Client: My target is a BTB domain-containing protein from Arthrodermataceae, possibly just one domain of it, and my binder is a 68-residue minibinder.

Target: MHGSSENRMDEFSGNLISIRSGDTSFHIHEGLIKESATLLHSLWRKKETNGDTYSFSIPKEYSDAIQFYVNWIYRRTIPCVDSEQQMRNEWAILAKAYTVGKRFGDIDFQNAIINHVIERAKQRFNGNQILPNAETIQFTYEHAKECSKFKVLLVDLYASRAIRGYFCKTASSKYPKLFLIDVLSAVADMQHTGRASPTEGRTMDTCIRFHQHPQGNKCC

Starting design: SVPLSELRPGEPPERVVVWVGDAYAIVLIPLGSRVLSARRVPDDPDLAEVVYRTPAGEVRARRARILR

A model of the two together, with the target as the first chain:
């Protein structure tokens, strides 16, 4: 995103692109998205060429995810609050943010979300690991095509880290059936091969397994 | 310069998120307005000033505190 000083001035001097989600609109300098959000920029250019006043709409449920994305565009960070309750609230936002990255064509953002989830899943609060909740898993499986690597990560985290309490008698009503099957398959594969989760190993293994790689490119 | 304006009675609000540098502000402006520009207020760097055009075509400005 940030290039030379001259490139940064171009990024901040162009038109504002508007994204509406519910009762909030987010305004982003065109120069900041040209290289990072290629699908969004392409769609904006088509509307501008047709003489349309430019604005994207996305459902209200994505408002917090758009805030995460715009924060990424301007700061190159993903918000992180060191609080158990905030972490529990953020899982669903991260899944939605991943789909925002996919829809806008921002691969670097998608990969940053993956890395963030891996690191957050390692944190403990009062000795307890906090894994992504049922809402997050349901959303991911409803949007599996857009969330394919995010889905793979959720399965891996559960297969390698979830304790008995995550699979209590109500699990069949909490989680998609396919998710439970995917986790069982992953556990069986780990038992058969003896192989540990990539999230417990080297960074290159997590990059290979969970990152989006445009043709010929390595992100790590 | 563009005069500062409050929301008028009967104008439904829209929350607008704008960035000035690496910080942002949330400003309430009339629903359906187009944001024309946003900048830090020169005499008060803790304030952002948003210039916008209402659906009726009127150009106004409004200020909000910059957030971290």
């Amino acid at each position: 995103m940030h290039g030379s000083s001259e490139n940064r001035m171009d990024e901040f001097s162009g038109n504002l692109i508007s994204i509406r989600s519910g009762d909030t609109s987010f305004h982003i300098h065109e120069g900041l998205i040209k290289e990072s959000a290629t699908l969004l920029h392409s769609l904006w250019r088509k509307k501008e060429t047709n003489g349309d006043t430019y604005s994207f709409s996305i459902p209200k449920e994505y408002s917090d995810a758009i805030q995460f994305y715009v924060n990424w565009i301007y700061r190159r960070t993903i918000p992180c609050v060191d609080s158990e309750q905030q972490m529990r609230n953020e899982w669903a936002i991260l899944a939605k943010a991943y789909t925002v990255g996919k829809r806008f064509g921002d691969i670097d953002f998608q990969n940053a979300i993956i890395n963030h989830v891996i690191e957050r899943a390692k944190q403990r609060f009062n000795g307890n690991q906090i894994l992504p909740n049922a809402e997050t898993i349901q959303f991911t499986y409803e949007h599996a095509k857009e969330c394919s690597k995010f889905k793979v990560l959720l399965v891996d985290l559960y297969a390698s880290r979830a304790i008995r309490g995550y699979f209590c008698k109500t699990a069949s009503s909490k989680y998609p059936k396919l998710f439970l099957i995917d986790v069982l398959s992953a556990v069986a594969d780990m038992q058969h091969t003896g192989r540990a989760s990539p999230t417990e190993g080297r960074t290159m293994d997590t990059c290979i397994r969970f990152h989006q790689h445009p043709q010929g490119n390595k992100c790590c | 310069s563009v005069p500062l304006s409050e929301l008028r009675p009967g104008e439904p609000p829209e929350r607008v998120v704008v960035w000035v540098g690496d910080a942002y502000a949330i400003v309430l402006i009339p629903l359906g307005s187009r944001v024309l520009s946003a900048r830090r207020v020169p005499d008060d760097p803790d304030l952002a000033e948003v210039v916008y055009r209402t659906p009726a075509g009127e150009v106004r400005a409004r200020r909000a505190r910059i957030l971290r």

How does the binder sit?

Consultant: Every structure and binding outcome here is computed, not measured. The binder's first strand pairs with a target strand: Arg15 and Val17 make backbone hydrogen bonds along the target's Asp23, Ser25 and His27. At one end, binder Glu14 forms a salt bridge with target Arg20. At the other, binder Trp19 lies against Val70, Asn71, Tyr74 and Arg75 on a target helix. The binder's Val16, Val18 and Val35 gather around target His27. Each mutant is compared with the incumbent, the best design so far, and every swap is in the binder.

Client: What about valine 17 to tryptophan? The valine pairs with the target's Ser25 and His27 and rests against its Phe26.

Consultant: That mutant scores far below the incumbent. Trp17 keeps those contacts and also reaches target Gln67, so the contacts alone don't explain the drop. The large ring may fit poorly where the strands meet.

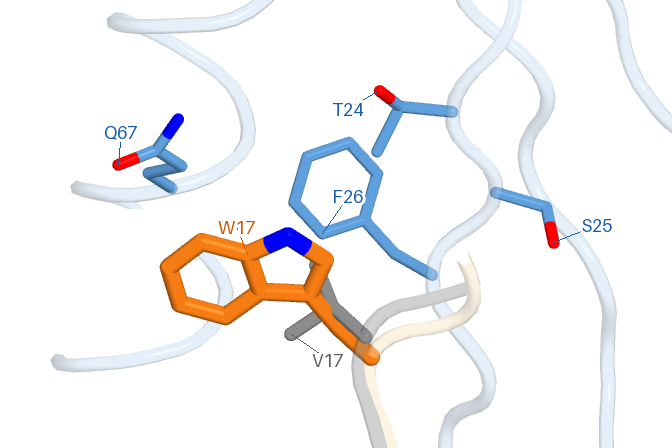
Valine 17 to tryptophan, with the old side chain gray, the new one orange, and target Thr24, Ser25, Phe26 and Gln67 blue. The close-ups each come from a single predicted structure, whose polar contacts are dashed; the discussion ignores those that don't recur across predictions.

Client: And leucine 67 to isoleucine? This loop residue only grazes target Arg75.

Consultant: Predicted binding is about the same. Ile67 grazes Arg75 too, as one might expect of a similar side chain at the rim. Elsewhere, binder Arg34 gains contact with target Tyr54, without evident benefit.

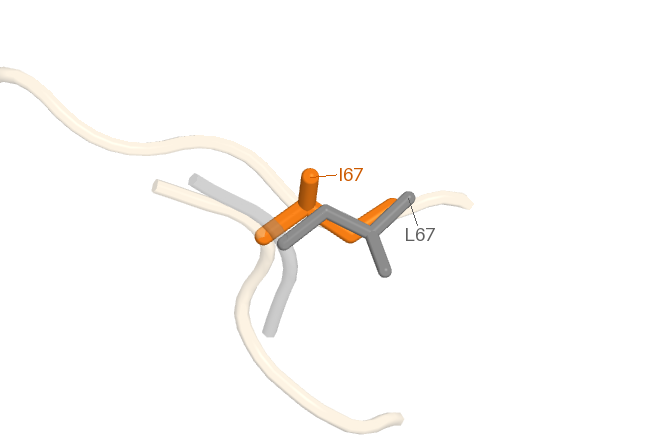
Leucine 67 to isoleucine, with no target residue near enough to draw.

Client: Binder Tyr24, on the second strand, brushes the target's Gln67 and Arg75. What does tyrosine 24 to isoleucine do?

Consultant: It is expected to hurt badly. The binder adopts a different pose, with Ile24 against target Leu43. Possibly a branched, purely hydrophobic side chain here encourages another way of docking.

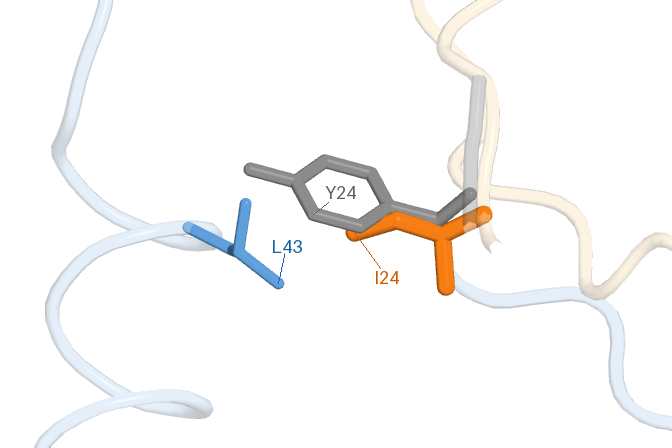
Tyrosine 24 to isoleucine near target Leu43, with the old binder laid onto the new pose.

Client: How about arginine 68 to methionine, at the binder's tip, which has slight contact with target Arg75?

Consultant: The calculation has no real preference. Met68 stays at the fringe of Arg75, so removing a positive charge near that arginine seems to matter little.

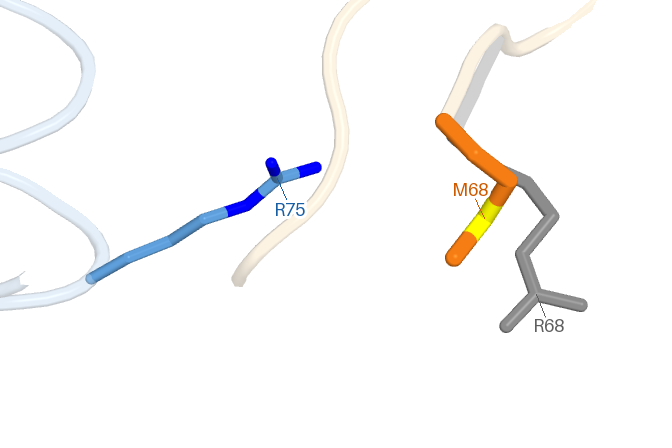
Arginine 68 to methionine beside target Arg75.

Client: And alanine 23 to serine? It is on the second strand, just within reach of target Arg75.

Consultant: It scores level with the incumbent. Ser23 has the same faint contact, and binder Arg68 gains a backbone hydrogen bond to target Arg75, which apparently adds little.

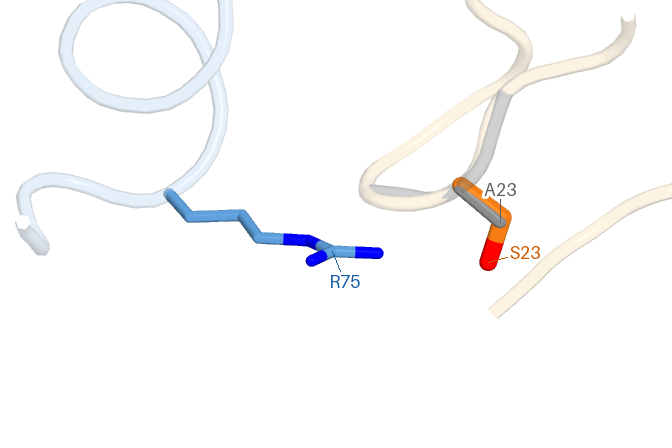
Alanine 23 to serine beside target Arg75.

Client: What happens with glutamate 14 to isoleucine? The glutamate has that salt bridge to target Arg20 and a hydrogen bond to target Ser25.

Consultant: This mutant is predicted to bind worse. Both interactions vanish and the pose changes, leaving Ile14 skimming the target's Thr53 and Ser55. A hydrophobic side chain probably suits this polar end of the interface poorly.

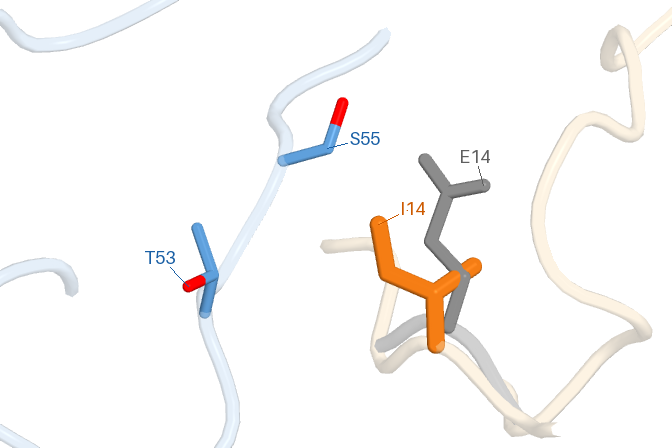
Glutamate 14 to isoleucine near target Thr53 and Ser55, with the old binder laid onto the new pose.

Client: Back at the tip that brushes target Arg75, what about arginine 68 to lysine?

Consultant: No real change is predicted, and the starting design remains the incumbent. Lys68 keeps the charge and the marginal contact. Together with the methionine result, that suggests a tolerant position.

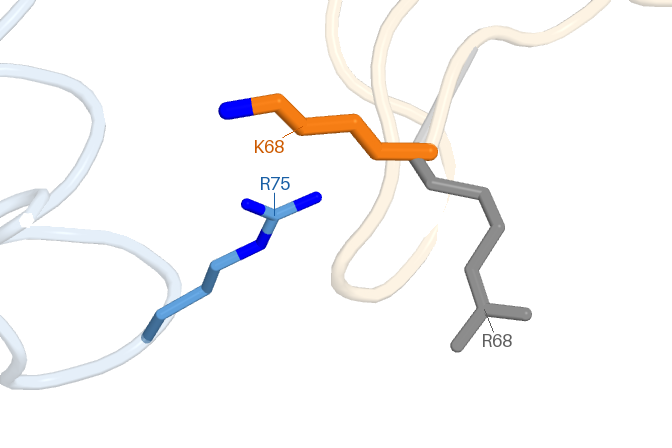
Arginine 68 to lysine beside target Arg75.

Client: Binder Asp22, in a loop, makes a backbone hydrogen bond to target Arg75. How does aspartate 22 to leucine fare?

Consultant: It is favored by the calculation and becomes the incumbent, so Leu22 is carried forward. The backbone bond survives, and the leucine settles against target Met9. The likely reason is that the bond doesn't need a carboxylate, while a nonpolar side chain makes a better neighbor for methionine.

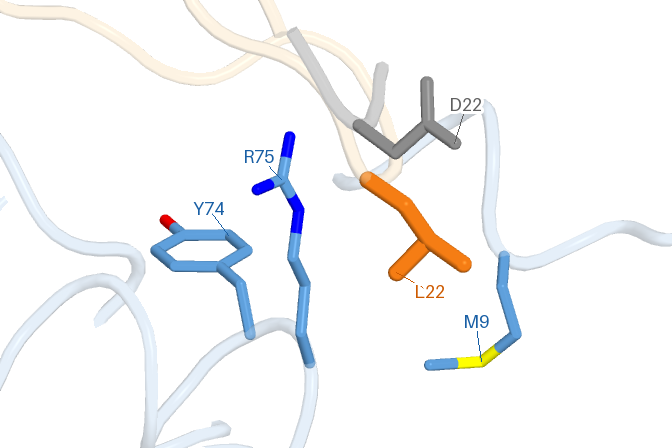
Aspartate 22 to leucine with target Met9, Tyr74 and Arg75.

Client: What about glutamate 14 to lysine, reversing the charge that engages the target's Arg20 and Ser25?

Consultant: It scores about the same as the incumbent, so Glu14 stays. Lys14 has only glancing contact with the target's Asp23 and Ser25, and binder Val35 loses its contact with target Leu16. The salt bridge therefore looks dispensable. Given the isoleucine result, polarity may matter more here than the sign of the charge.

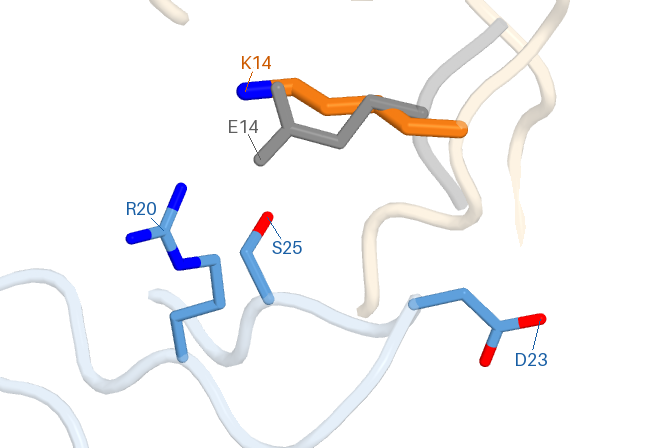
Glutamate 14 to lysine with target Arg20, Asp23 and Ser25.

Client: And valine 16 to phenylalanine, where the first strand leans on target His27?

Consultant: That is expected to be a weaker binder. Phe16 still leans on His27, so the contacts offer no clear cause. Its bulk may be awkward beside the paired strands.

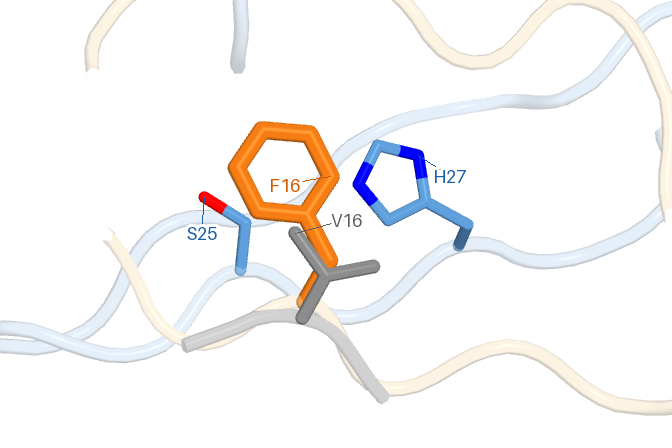
Valine 16 to phenylalanine with target Ser25 and His27.

Client: Binder Pro42 sits in a loop with no consistent contact with the target. What about proline 42 to leucine?

Consultant: The swap is predicted to be neutral. Leu42 finds no lasting partner either, which probably explains it.

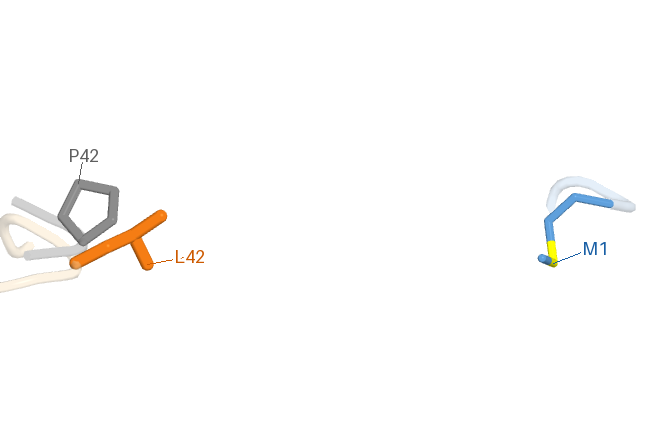
Proline 42 to leucine with target Met1.

Client: How about arginine 34 to leucine? In the incumbent, this third-strand arginine lies against target Tyr54.

Consultant: The calculation disfavors it. The pose shifts, Leu34 only skirts the target's Arg20, Gly22 and Asp23, and binder Val35 comes away from target Leu16. Arginine's long chain and flat charged end suit an aromatic neighbor, so it may help hold this side in place.

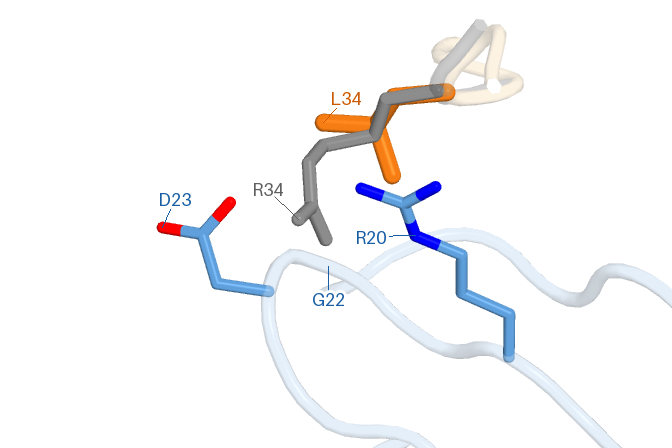
Arginine 34 to leucine near target Arg20, Gly22 and Asp23, with the old binder laid onto the new pose.

Client: And proline 42 to isoleucine, in that loop without a regular target partner?

Consultant: Predicted binding hardly moves. Like leucine, Ile42 makes no persistent contact, so this position seems to lie outside the working interface.

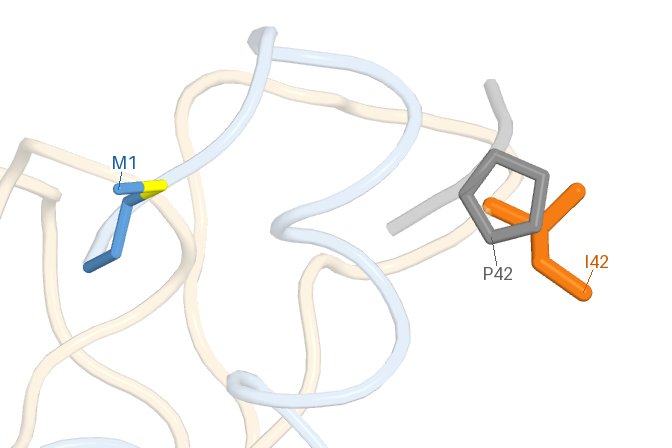
Proline 42 to isoleucine with target Met1.

Client: What does tyrosine 24 to glutamine do, given the tyrosine's light contact with the target's Gln67 and Arg75?

Consultant: It scores on a par with the incumbent and isn't kept. Gln24 gains a hydrogen bond to target Gln67. The aromatic ring thus appears unnecessary. Tyrosine and glutamine both have polar ends and no branch next to the backbone, and either feature could set them apart from isoleucine.

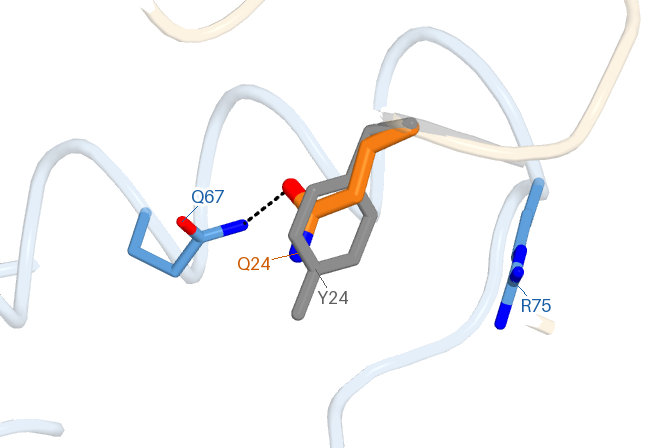
Tyrosine 24 to glutamine with target Gln67 and Arg75.

Client: And valine 16 to asparagine, replacing the valine that rests on target His27?

Consultant: This mutant is predicted to bind better and becomes the incumbent. Asn16 stays against His27 and adds a hydrogen bond to it. A compact amide can plausibly satisfy the histidine's polar atoms, which the side chains of valine and phenylalanine cannot.

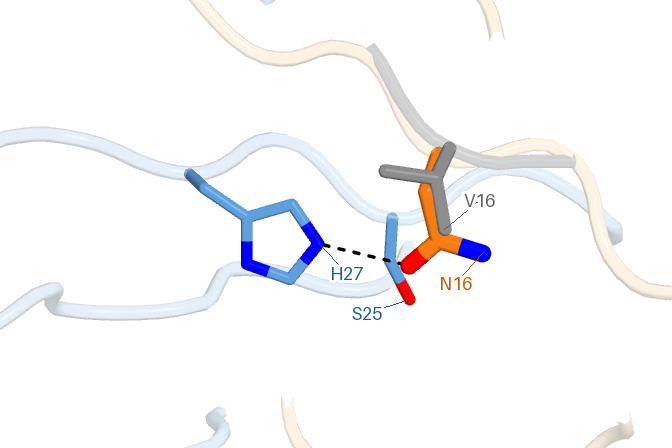
Valine 16 to asparagine with target Ser25 and His27.

Client: Which design comes out best overall?

Consultant: The one carrying aspartate 22 to leucine and valine 16 to asparagine. It scores far above the start, and its interface is predicted with confidence.

Final design: SVPLSELRPGEPPERNVVWVGLAYAIVLIPLGSRVLSARRVPDDPDLAEVVYRTPAGEVRARRARILR

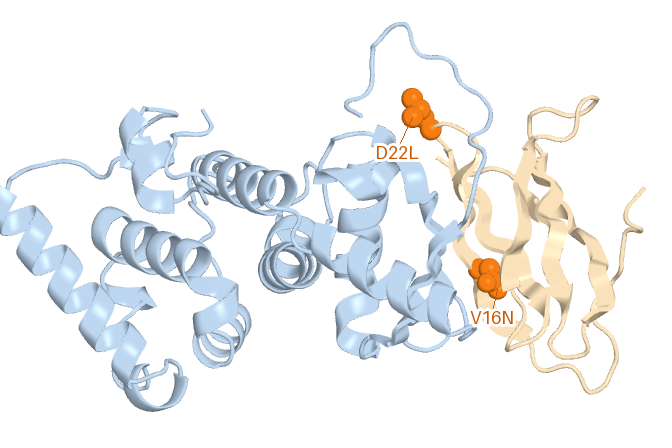
The final complex, with the target pale blue, the binder pale orange, and the binder's changed side chains, Asn16 and Leu22, as orange spheres.

Client: So what does this target want from a binder?

Consultant: The predictions favor a strand whose backbone pairs, through binder Arg15 and Val17, with the target from Asp23 to His27. Binder Trp19 covers the target helix, and binder Val18 and Val35 flank target His27, though no mutant tests those three.

At binder position 16, they favor a small hydrogen-bonding side chain, and at 22, leucine over aspartate. Leu22 keeps its backbone bond to target Arg75 in the final model, but its contact with target Met9 no longer shows, so that explanation stays tentative. They also favor keeping valine at 17, polar side chains at 14 and 24, and arginine at 34, which ends up both lying against target Tyr54 and hydrogen bonding to it. Backbone bonds from binder Gly21 to target Asp10 and from binder Arg40 to target Glu11 round out the interface.

The predictions argue against large aromatic rings at binder positions 16 and 17, isoleucine at 14 or 24, and leucine at 34. The swaps at 23, 42, 67 and 68, on or beyond the rim, are expected to make little difference.